Student: The target is the carrier domain-containing protein from Amycolatopsis pithecellobii.

Target sequence: MVNQTKQISEADAIRSWLRQQISQHTDRSLDLLENDVPLSSYGMDSISAISLAVEIEERYGLELDTDTLWEYRTIDRLVQLLTTLTPA

Starting antibody Fv: VH: EVQLVQSGAEVKKPGSSVKVSCKASGYNITHNAIHWVRQAPGQSLEWIGYIHPLLGKTDYNQKFKNRATLTVDNPTNTAYMELSSLRSEDTAFYYCVNKRYSNYYWGQGTLVTVSS VL: DIQLTQSPSTLSASVGDRVTITCRASESPSDYGFPLDTWFQQKPGKAPKLLMYATSILASGVPSRFSGSGSGTEFTLTISSLQPDDFATYYCQQSYGFRRSFGQGTKVEVK

The predicted pose of the binder on its target:
């Protein structure tokens, strides 16, 4: 119960934060961001991708770069990655 | 002071294998992708493949997929590239390469010479 | 994998010349993610050195006479006024995920 509740809360917090950053970088409202759509489909350019990678590292301590963003590419996959790899 | 130090030059016969080491200092080698790139003398750069231990991902240029093997030994902070069934056209400098943030860190290169 | 073709393969130039090197991809990397064009400079007997990343951002310590641009399948590296230190071979690189492709190189040599 407690561990499952903690994991769901962590994933929701990561998703909410990620969606806010992507909304800013793509100039799209939150309700237009789909969790299973590649970030490149929203017109994210290289500078925005580098900025997002820096923001993720500053917040979660995981050295993540544009290679990882391309490989995982969607909000859902990035949330799964960050939930799995982020220390408590 | 990120540093990648590779093993020394090797002379090999056709049909044998070579294993080049790449020891990292100044960071934990398991936390980033380690790429391997080769360059025959006077020729272009050629990407061999990568290994990312933390993400559990490894992949190869199709040209090398059946002959190259990339591994990492966590306790020694060392990456390895093994190339089997060597031919004379495998004579090249072999580099390990790590990208941290926007910077690229290259090993000093290992000359592998394949001759009879 | 995406094939990169640089042009020209060899370029003879004099100090002060404007030099332009083109890198063309066989397909657009934007269909697969974030297109990242990277340029390396290499001098004989040395490992490549990062010159430029993210298409147009200079690496630390790279002089402002270097610039980059491009989109889709075509990217350029420009040296506005060639200096003696710039005679070298230049490689473009594309990244798509963790995979890499390199151009065949452009040797810039003294005229």
């Amino acid at each position: 119960m407690v561990n499952q509740t903690k994991q769901i809360s962590e994933a929701d917090a990561i998703r909410s934060w990620l969606r806010q950053q992507i909304s800013q970088h793509t100039d799209r409202s939150l309700d237009l961001l789909e969790n299973d759509v590649p970030l490149s489909s929203y017109g994210m350019d290289s500078i925005s991708a580098i900025s997002l990678a820096v923001e993720i590292e500053e917040r979660y301590g995981l050295e993540l770069d544009t290679d990882t963003l391309w490989e995982y590419r969607t909000i859902d996959r990035l949330v799964q990655l960050l939930t799995t790899l982020t220390p408590a | 002071e990120v540093q990648l130090v590779q093993s020394g030059a090797e002379v090999k016969k056709p049909g044998s294998s070579v294993k080049v080491s790449c020891k990292a200092s100044g960071y934990n080698i398991t936390h980033n992708a380690i790429h391997w790139v080769r360059q025959a003398p006077g020729q272009s750069l050629e990407w061999i493949g990568y290994i990312h231990p933390l993400l559990g991902k490894t992949d190869y240029n199709q040209k090398f997929k059946n002959r190259a093997t990339l591994t990492v030994d966590n306790p020694t902070n060392t990456a390895y590239m093994e190339l089997s069934s060597l031919r004379s056209e495998d004579t090249a400098f072999y580099y390990c390469v790590n990208k941290r943030y926007s910077n690229y860190y290259w090993g000093q290169g290992t000359l592998v010479t394949v001759s009879s | 994998d995406i094939q990169l073709t640089q042009s020209p393969s060899t370029l003879s130039a004099s100090v002060g010349d404007r030099v332009t090197i083109t890198c063309r991809a066989s397909e657009s990397p934007s269909d697969y993610g974030f297109p990242l064009d990277t340029w390396f400079q290499q001098k004989p007997g040395k490992a490549p050195k990062l010159l430029m990343y993210a298409t147009s951002i200079l690496a630390s310590g790279v002089p402002s006479r270097f610039s980059g641009s491009g989109s889709g399948t075509e990217f350029t590296l420009t040296i506005s006024s060639l200096q003696p230190d710039d005679f070298a071979t230049y490689y473009c690189q594309q990244s798509y995920g963790f995979r890499r492709s390199f151009g065949q190189g452009t040797k810039v040599e003294v005229k």

Tutor: All structures and binding effects here come from prediction rather than measurement.

Student: Numbering each chain sequentially, what do VH L55Y in CDR-H2 and VL F98D in CDR-L3 do?

Tutor: They make a far poorer predicted binder. Originally, VH Leu55 rests against target Tyr72 and Leu81, and VL Phe98 against target Asp67, Thr68 and Glu71. The new design cannot be placed reliably, so repulsion between aspartate and those acids is only an inference.

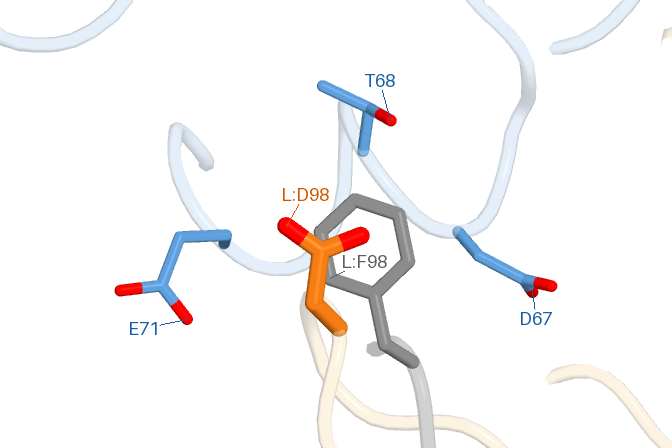
VL F98D beside target Asp67, Thr68 and Glu71, with the old side chain gray, the new orange and the target blue. Here and below, any dashes link polar atoms that lie close in one sampled model; the discussion ignores those that don't recur across predictions.

Student: What about VL F98R, with VL F34A in CDR-L1?

Tutor: This too is a far poorer predicted binder, with no dependable pose. Alanine removes a ring that lies against target Ser40, Met44 and Trp70, so arginine cannot be judged separately. The parent sequence stays unchanged.

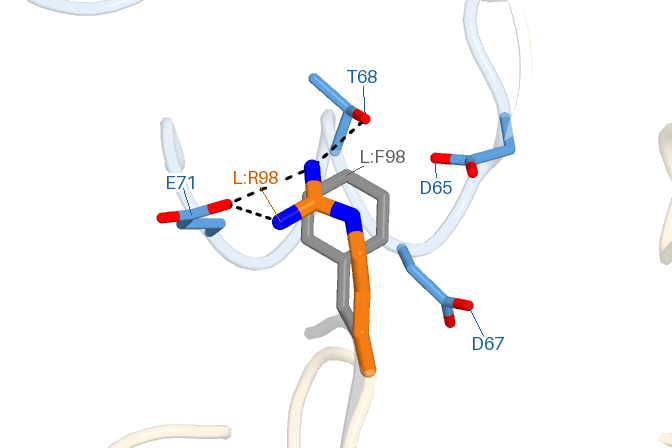
VL F98R near target Asp65, Asp67, Thr68 and Glu71.

Student: And VH Y101L in CDR-H3, with VL L36D in CDR-L1?

Tutor: The pair gives a better predicted binder and enters the parent sequence. VH Tyr101 hydrogen-bonds to target Glu57, whereas leucine meets target Val54, plausibly a good nonpolar match. VL residue 36 goes from marginal contact to nothing steady, and VH Lys57 loses its salt bridge to target Glu71, so the contacts explain the gain only partly.

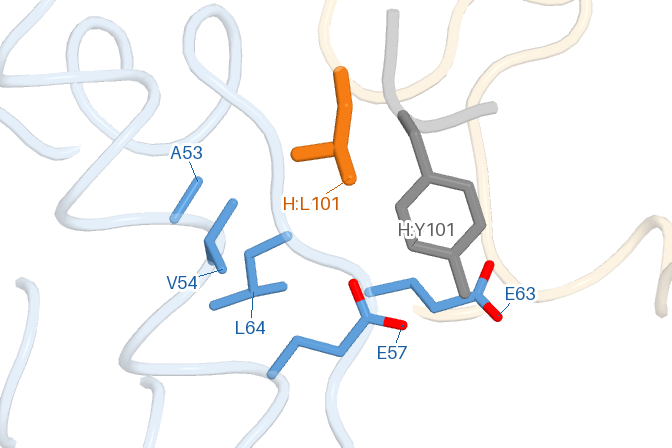
VH Y101L near target Ala53, Val54 and Glu57.

Student: How do VL Y32D and F34W, both in CDR-L1, fare?

Tutor: The design is a comparable predicted binder and is not kept. VL Trp34 hydrogen-bonds to the backbone of target Met44 and reaches target Leu69, but VL Asp32 gives up tyrosine's packing against target Trp70 and Arg73. Gains and losses may cancel.

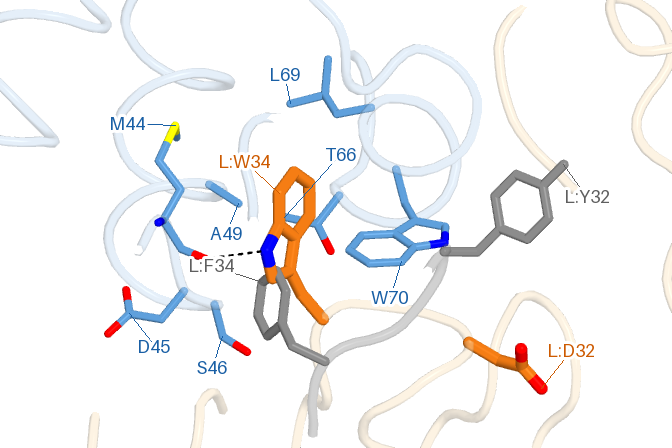
VL F34W and Y32D near target Met44, Leu69 and Trp70.

Student: What about VH H31R and N32R in CDR-H1?

Tutor: A better predicted binder results, and it becomes the parent sequence. Previously, histidine grazes target Glu63 and asparagine bonds to its backbone. Both arginines now form salt bridges with it, which probably suits this acidic patch. VH Arg100 trades its own bridge there for a hydrogen bond to the backbone of target Leu64.

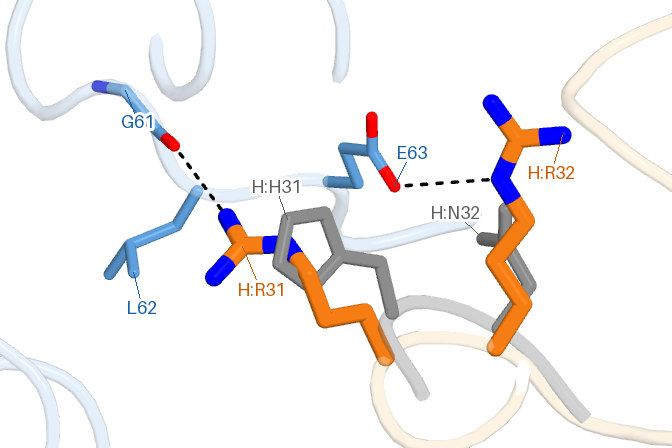
VH H31R and N32R near target Gly61, Leu62 and Glu63.

Student: And VH R100N in CDR-H3, with VL G97K in CDR-L3?

Tutor: That is a far poorer predicted binder. The short, neutral asparagine loses arginine's salt bridge to target Glu57 and its backbone bond to target Leu64. VL Lys97 only brushes target Glu71, and VH Lys99 loses its bridge to target Asp67.

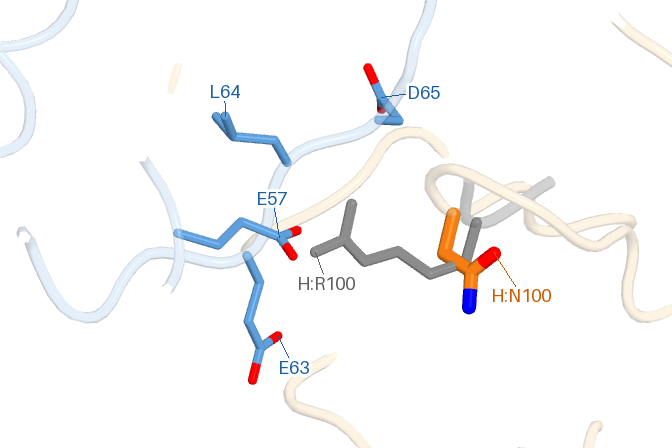
VH R100N near target Glu57, Glu63, Leu64 and Asp65.

Student: Suppose it is VH R100Y, with VL D31T in CDR-L1?

Tutor: Predicted binding is about unchanged, so the parent sequence stands. Tyrosine hydrogen-bonds to target Glu57 and still lies against target Glu63, suggesting that reach and hydrogen bonding can substitute for charge. VL residue 31 makes no lasting contact in either form.

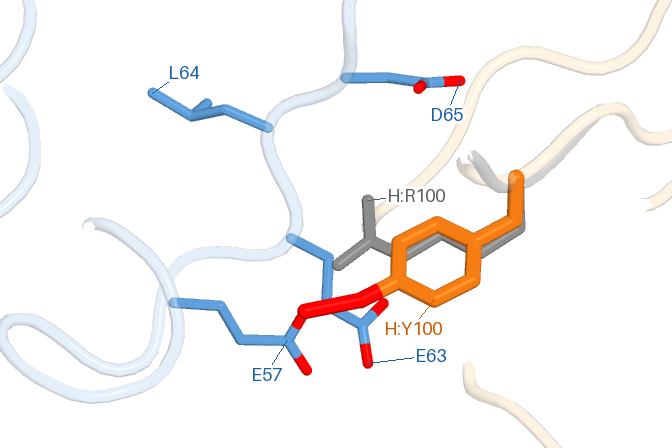
VH R100Y near target Glu57, Glu63, Leu64 and Asp65.

Student: What do VH R32Q and VL G97Y do?

Tutor: They give a similar predicted binder, and neither is kept. Glutamine holds target Glu63 by a hydrogen bond instead of a salt bridge. Tyrosine adds packing against target Trp70, Glu71 and Arg73 where glycine offers little, but VH Arg100 loses its bond to target Leu64.

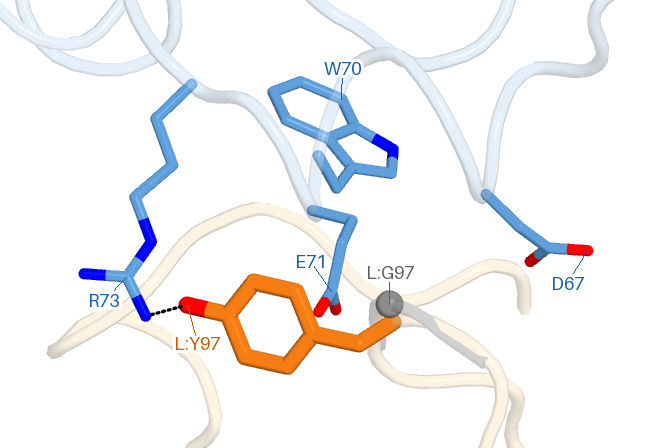
VL G97Y near target Trp70, Glu71 and Arg73.

Student: And VH K57P in CDR-H2, with VH K99Q in CDR-H3?

Tutor: The design is a far poorer predicted binder. Proline loses lysine's salt bridge to target Glu71 and its packing against target Tyr72. Glutamine loses the bridge to target Asp67 and a hydrogen bond to target Thr66. Removing two positive charges facing acids is the likely cost.

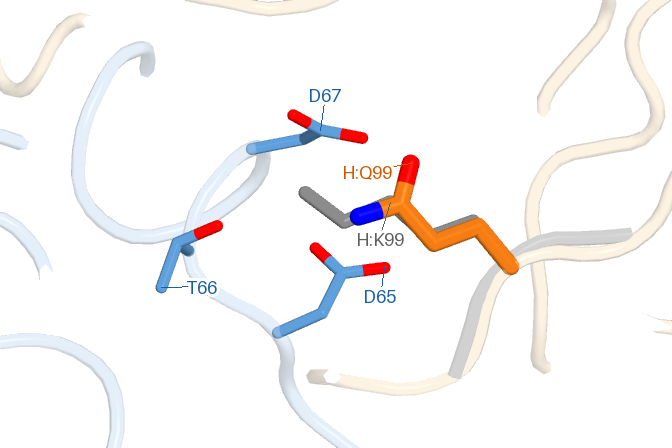
VH K99Q near target Asp65, Thr66 and Asp67.

Student: How about VH R31K with VH L55G?

Tutor: Together they make a much poorer predicted binder. Lysine keeps the charge but not arginine's salt bridge to target Glu63, while glycine has no side chain to cover target Leu81. Either loss could be responsible.

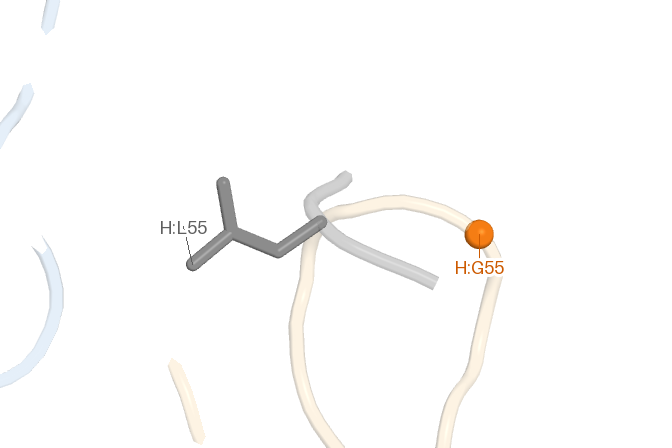
VH L55G, with the old binder laid onto the new pose and no target residue close enough to draw.

Student: What about VH L54Q in CDR-H2, with VL D37M in CDR-L1?

Tutor: This is a better predicted binder, and both replacements join the parent sequence. Their own contacts do not explain it: glutamine lies against target Leu85 as leucine does, and VL residue 37 has no steady partner either way. The effect may be indirect, since VH Arg100 gains a hydrogen bond to the backbone of target Glu63, and the VL Ser30 backbone gains one to target Ser40.

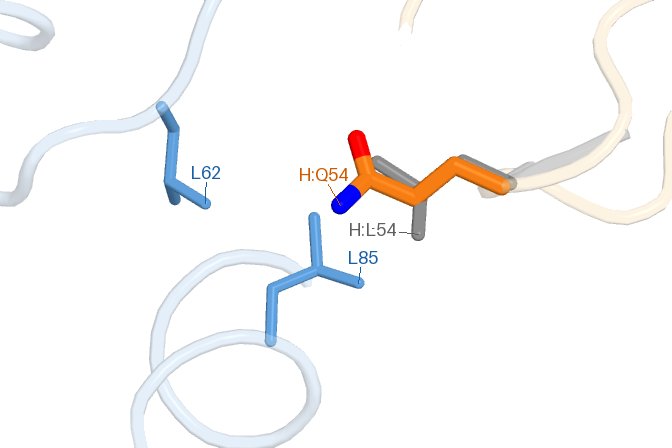
VH L54Q near target Leu62 and Leu85.

Student: And VL G33L in CDR-L1, with VL G97K?

Tutor: They yield a poorer predicted binder, although both make more contact than the glycines. Leucine meets target Leu39, Ser40, Met44, Leu69 and Trp70. Lysine meets target Trp70 and Glu71 but sits near target Arg73, which may repel it. VL Ser30 also loses its hydrogen bond.

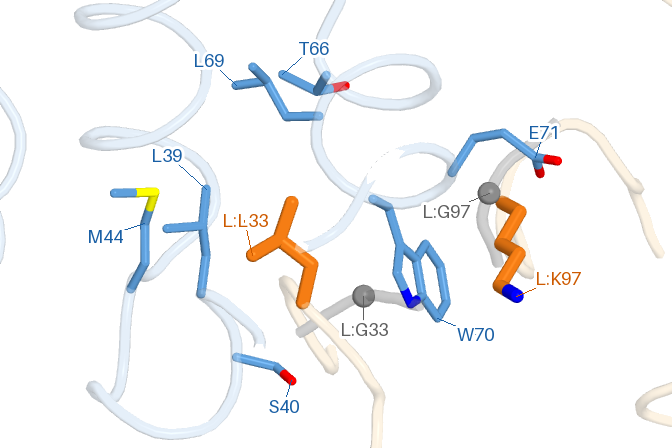
VL G33L and G97K near target Leu39, Met44, Trp70 and Glu71.

Student: What happens with VH K57Q and VL Y32P?

Tutor: The result is a far poorer predicted binder. Glutamine only skims target Glu71 and Tyr72, without lysine's salt bridge. Proline loses tyrosine's hydrogen bond and packing with target Arg73. Farther away, VH Arg31 loses its bridge to target Glu63.

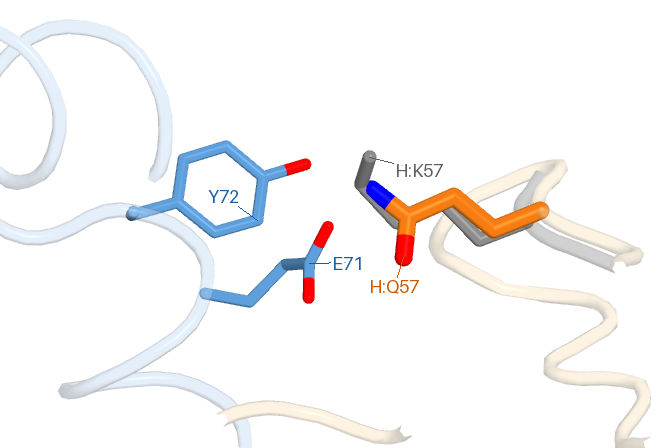
VH K57Q near target Glu71 and Tyr72.

Student: And the neighboring replacements VL G97Y and F98Y?

Tutor: That design is a poorer predicted binder. VL Tyr97 adds packing against target Trp70 and Glu71. VL Tyr98 hydrogen-bonds to target Thr68 but loses phenylalanine's packing and backbone bond with target Glu71. Since VL G97Y is tolerated in another pairing, suspicion falls on VL F98Y, though nothing isolates it.

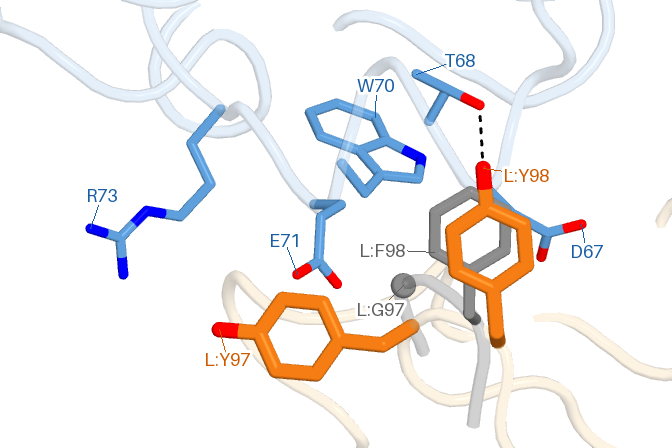
VL F98Y and G97Y near target Thr68, Trp70 and Glu71.

Student: How about VL I57L in CDR-L2, with VL F98I?

Tutor: It is a far poorer predicted binder. VL residue 57 meets target Ile47 either way. VL Ile98 keeps its hold on target Glu71 but loses target Asp67 and Thr68, suggesting that a branched side chain covers this surface less well than a flat ring.

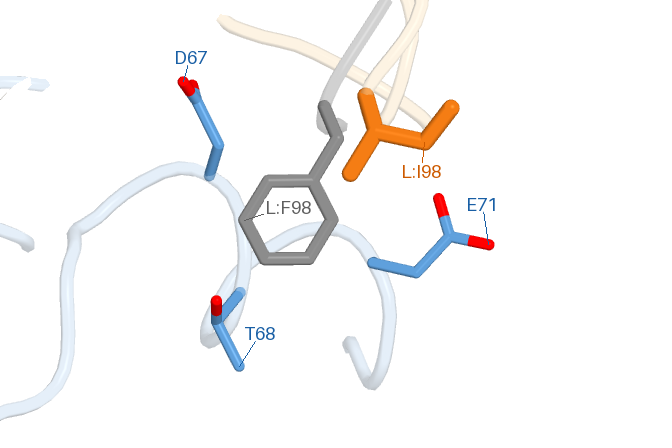
VL F98I near target Asp67, Thr68 and Glu71.

Student: What about VH K57L, with VL R100Y in CDR-L3?

Tutor: A much poorer predicted binder emerges. Leucine cannot form lysine's salt bridge to target Glu71, and tyrosine offers target Asp67 a hydrogen bond in place of arginine's bridge. Lost charge pairing is again a plausible cause.

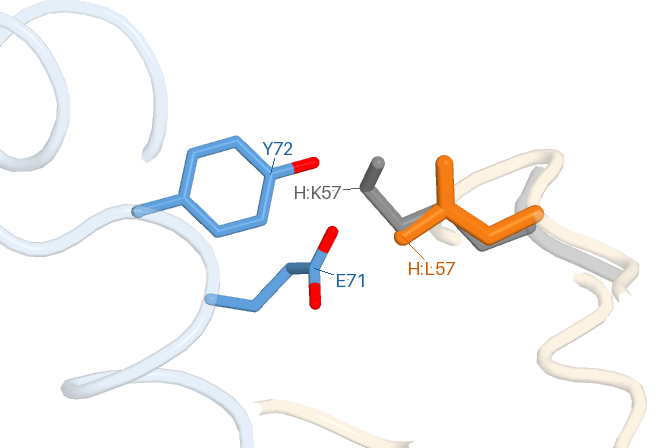
VH K57L near target Glu71 and Tyr72.

Student: And VH R32G with VL R100S?

Tutor: This is also a far poorer predicted binder. The arginines form salt bridges with target Glu63 and Asp67 respectively, while neither small replacement holds any contact. VH Lys99 and VH Arg100 also lose bridges to target Asp65 and Glu57, so the disruption appears to spread.

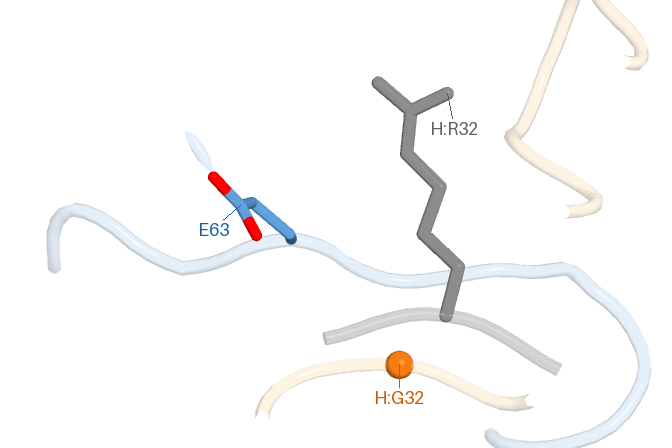
VH R32G near target Glu63.

Student: Which design comes out best overall?

Tutor: The one carrying VH H31R, N32R, L54Q and Y101L with VL L36D and D37M. It is a far better predicted binder than the start, with a confidently modelled interface.

Its sequence: VH: EVQLVQSGAEVKKPGSSVKVSCKASGYNITRRAIHWVRQAPGQSLEWIGYIHPQLGKTDYNQKFKNRATLTVDNPTNTAYMELSSLRSEDTAFYYCVNKRLSNYYWGQGTLVTVSS VL: DIQLTQSPSTLSASVGDRVTITCRASESPSDYGFPDMTWFQQKPGKAPKLLMYATSILASGVPSRFSGSGSGTEFTLTISSLQPDDFATYYCQQSYGFRRSFGQGTKVEVK

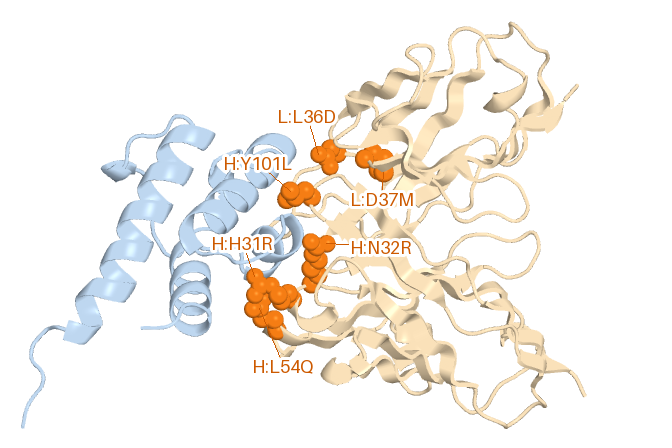
The whole final complex, with the target pale blue, the binder pale orange and side chains that differ from the start as orange spheres.

Student: What does this target want from a binder?

Tutor: The predictions favor positive side chains facing its acids: VH Arg31 and Arg32 at target Glu63, VH Lys57 at target Glu71, VH Lys99 at target Asp65 and Asp67, VH Arg100 at target Glu57, and VL Arg100 at target Asp67. VH Gln32 and VH Tyr100, which keep hydrogen bonds, appear tolerable.

They also favor leucine at VH 55 against target Leu81 and at VH 101 against target Ile50 and Val54. The preferred rings are VL Tyr32 at target Arg73, VL Phe34 at target Trp70, and VL Phe98 across target Asp67, Thr68 and Glu71.

Because the replacements come in pairs, each position's role is inferred. Still, the predictions argue against neutralizing VH Lys57, VH Lys99 or VL Arg100, putting short side chains at VH 32 or 100, replacing VL Phe98 or VH Leu55, and placing lysine at VL 97.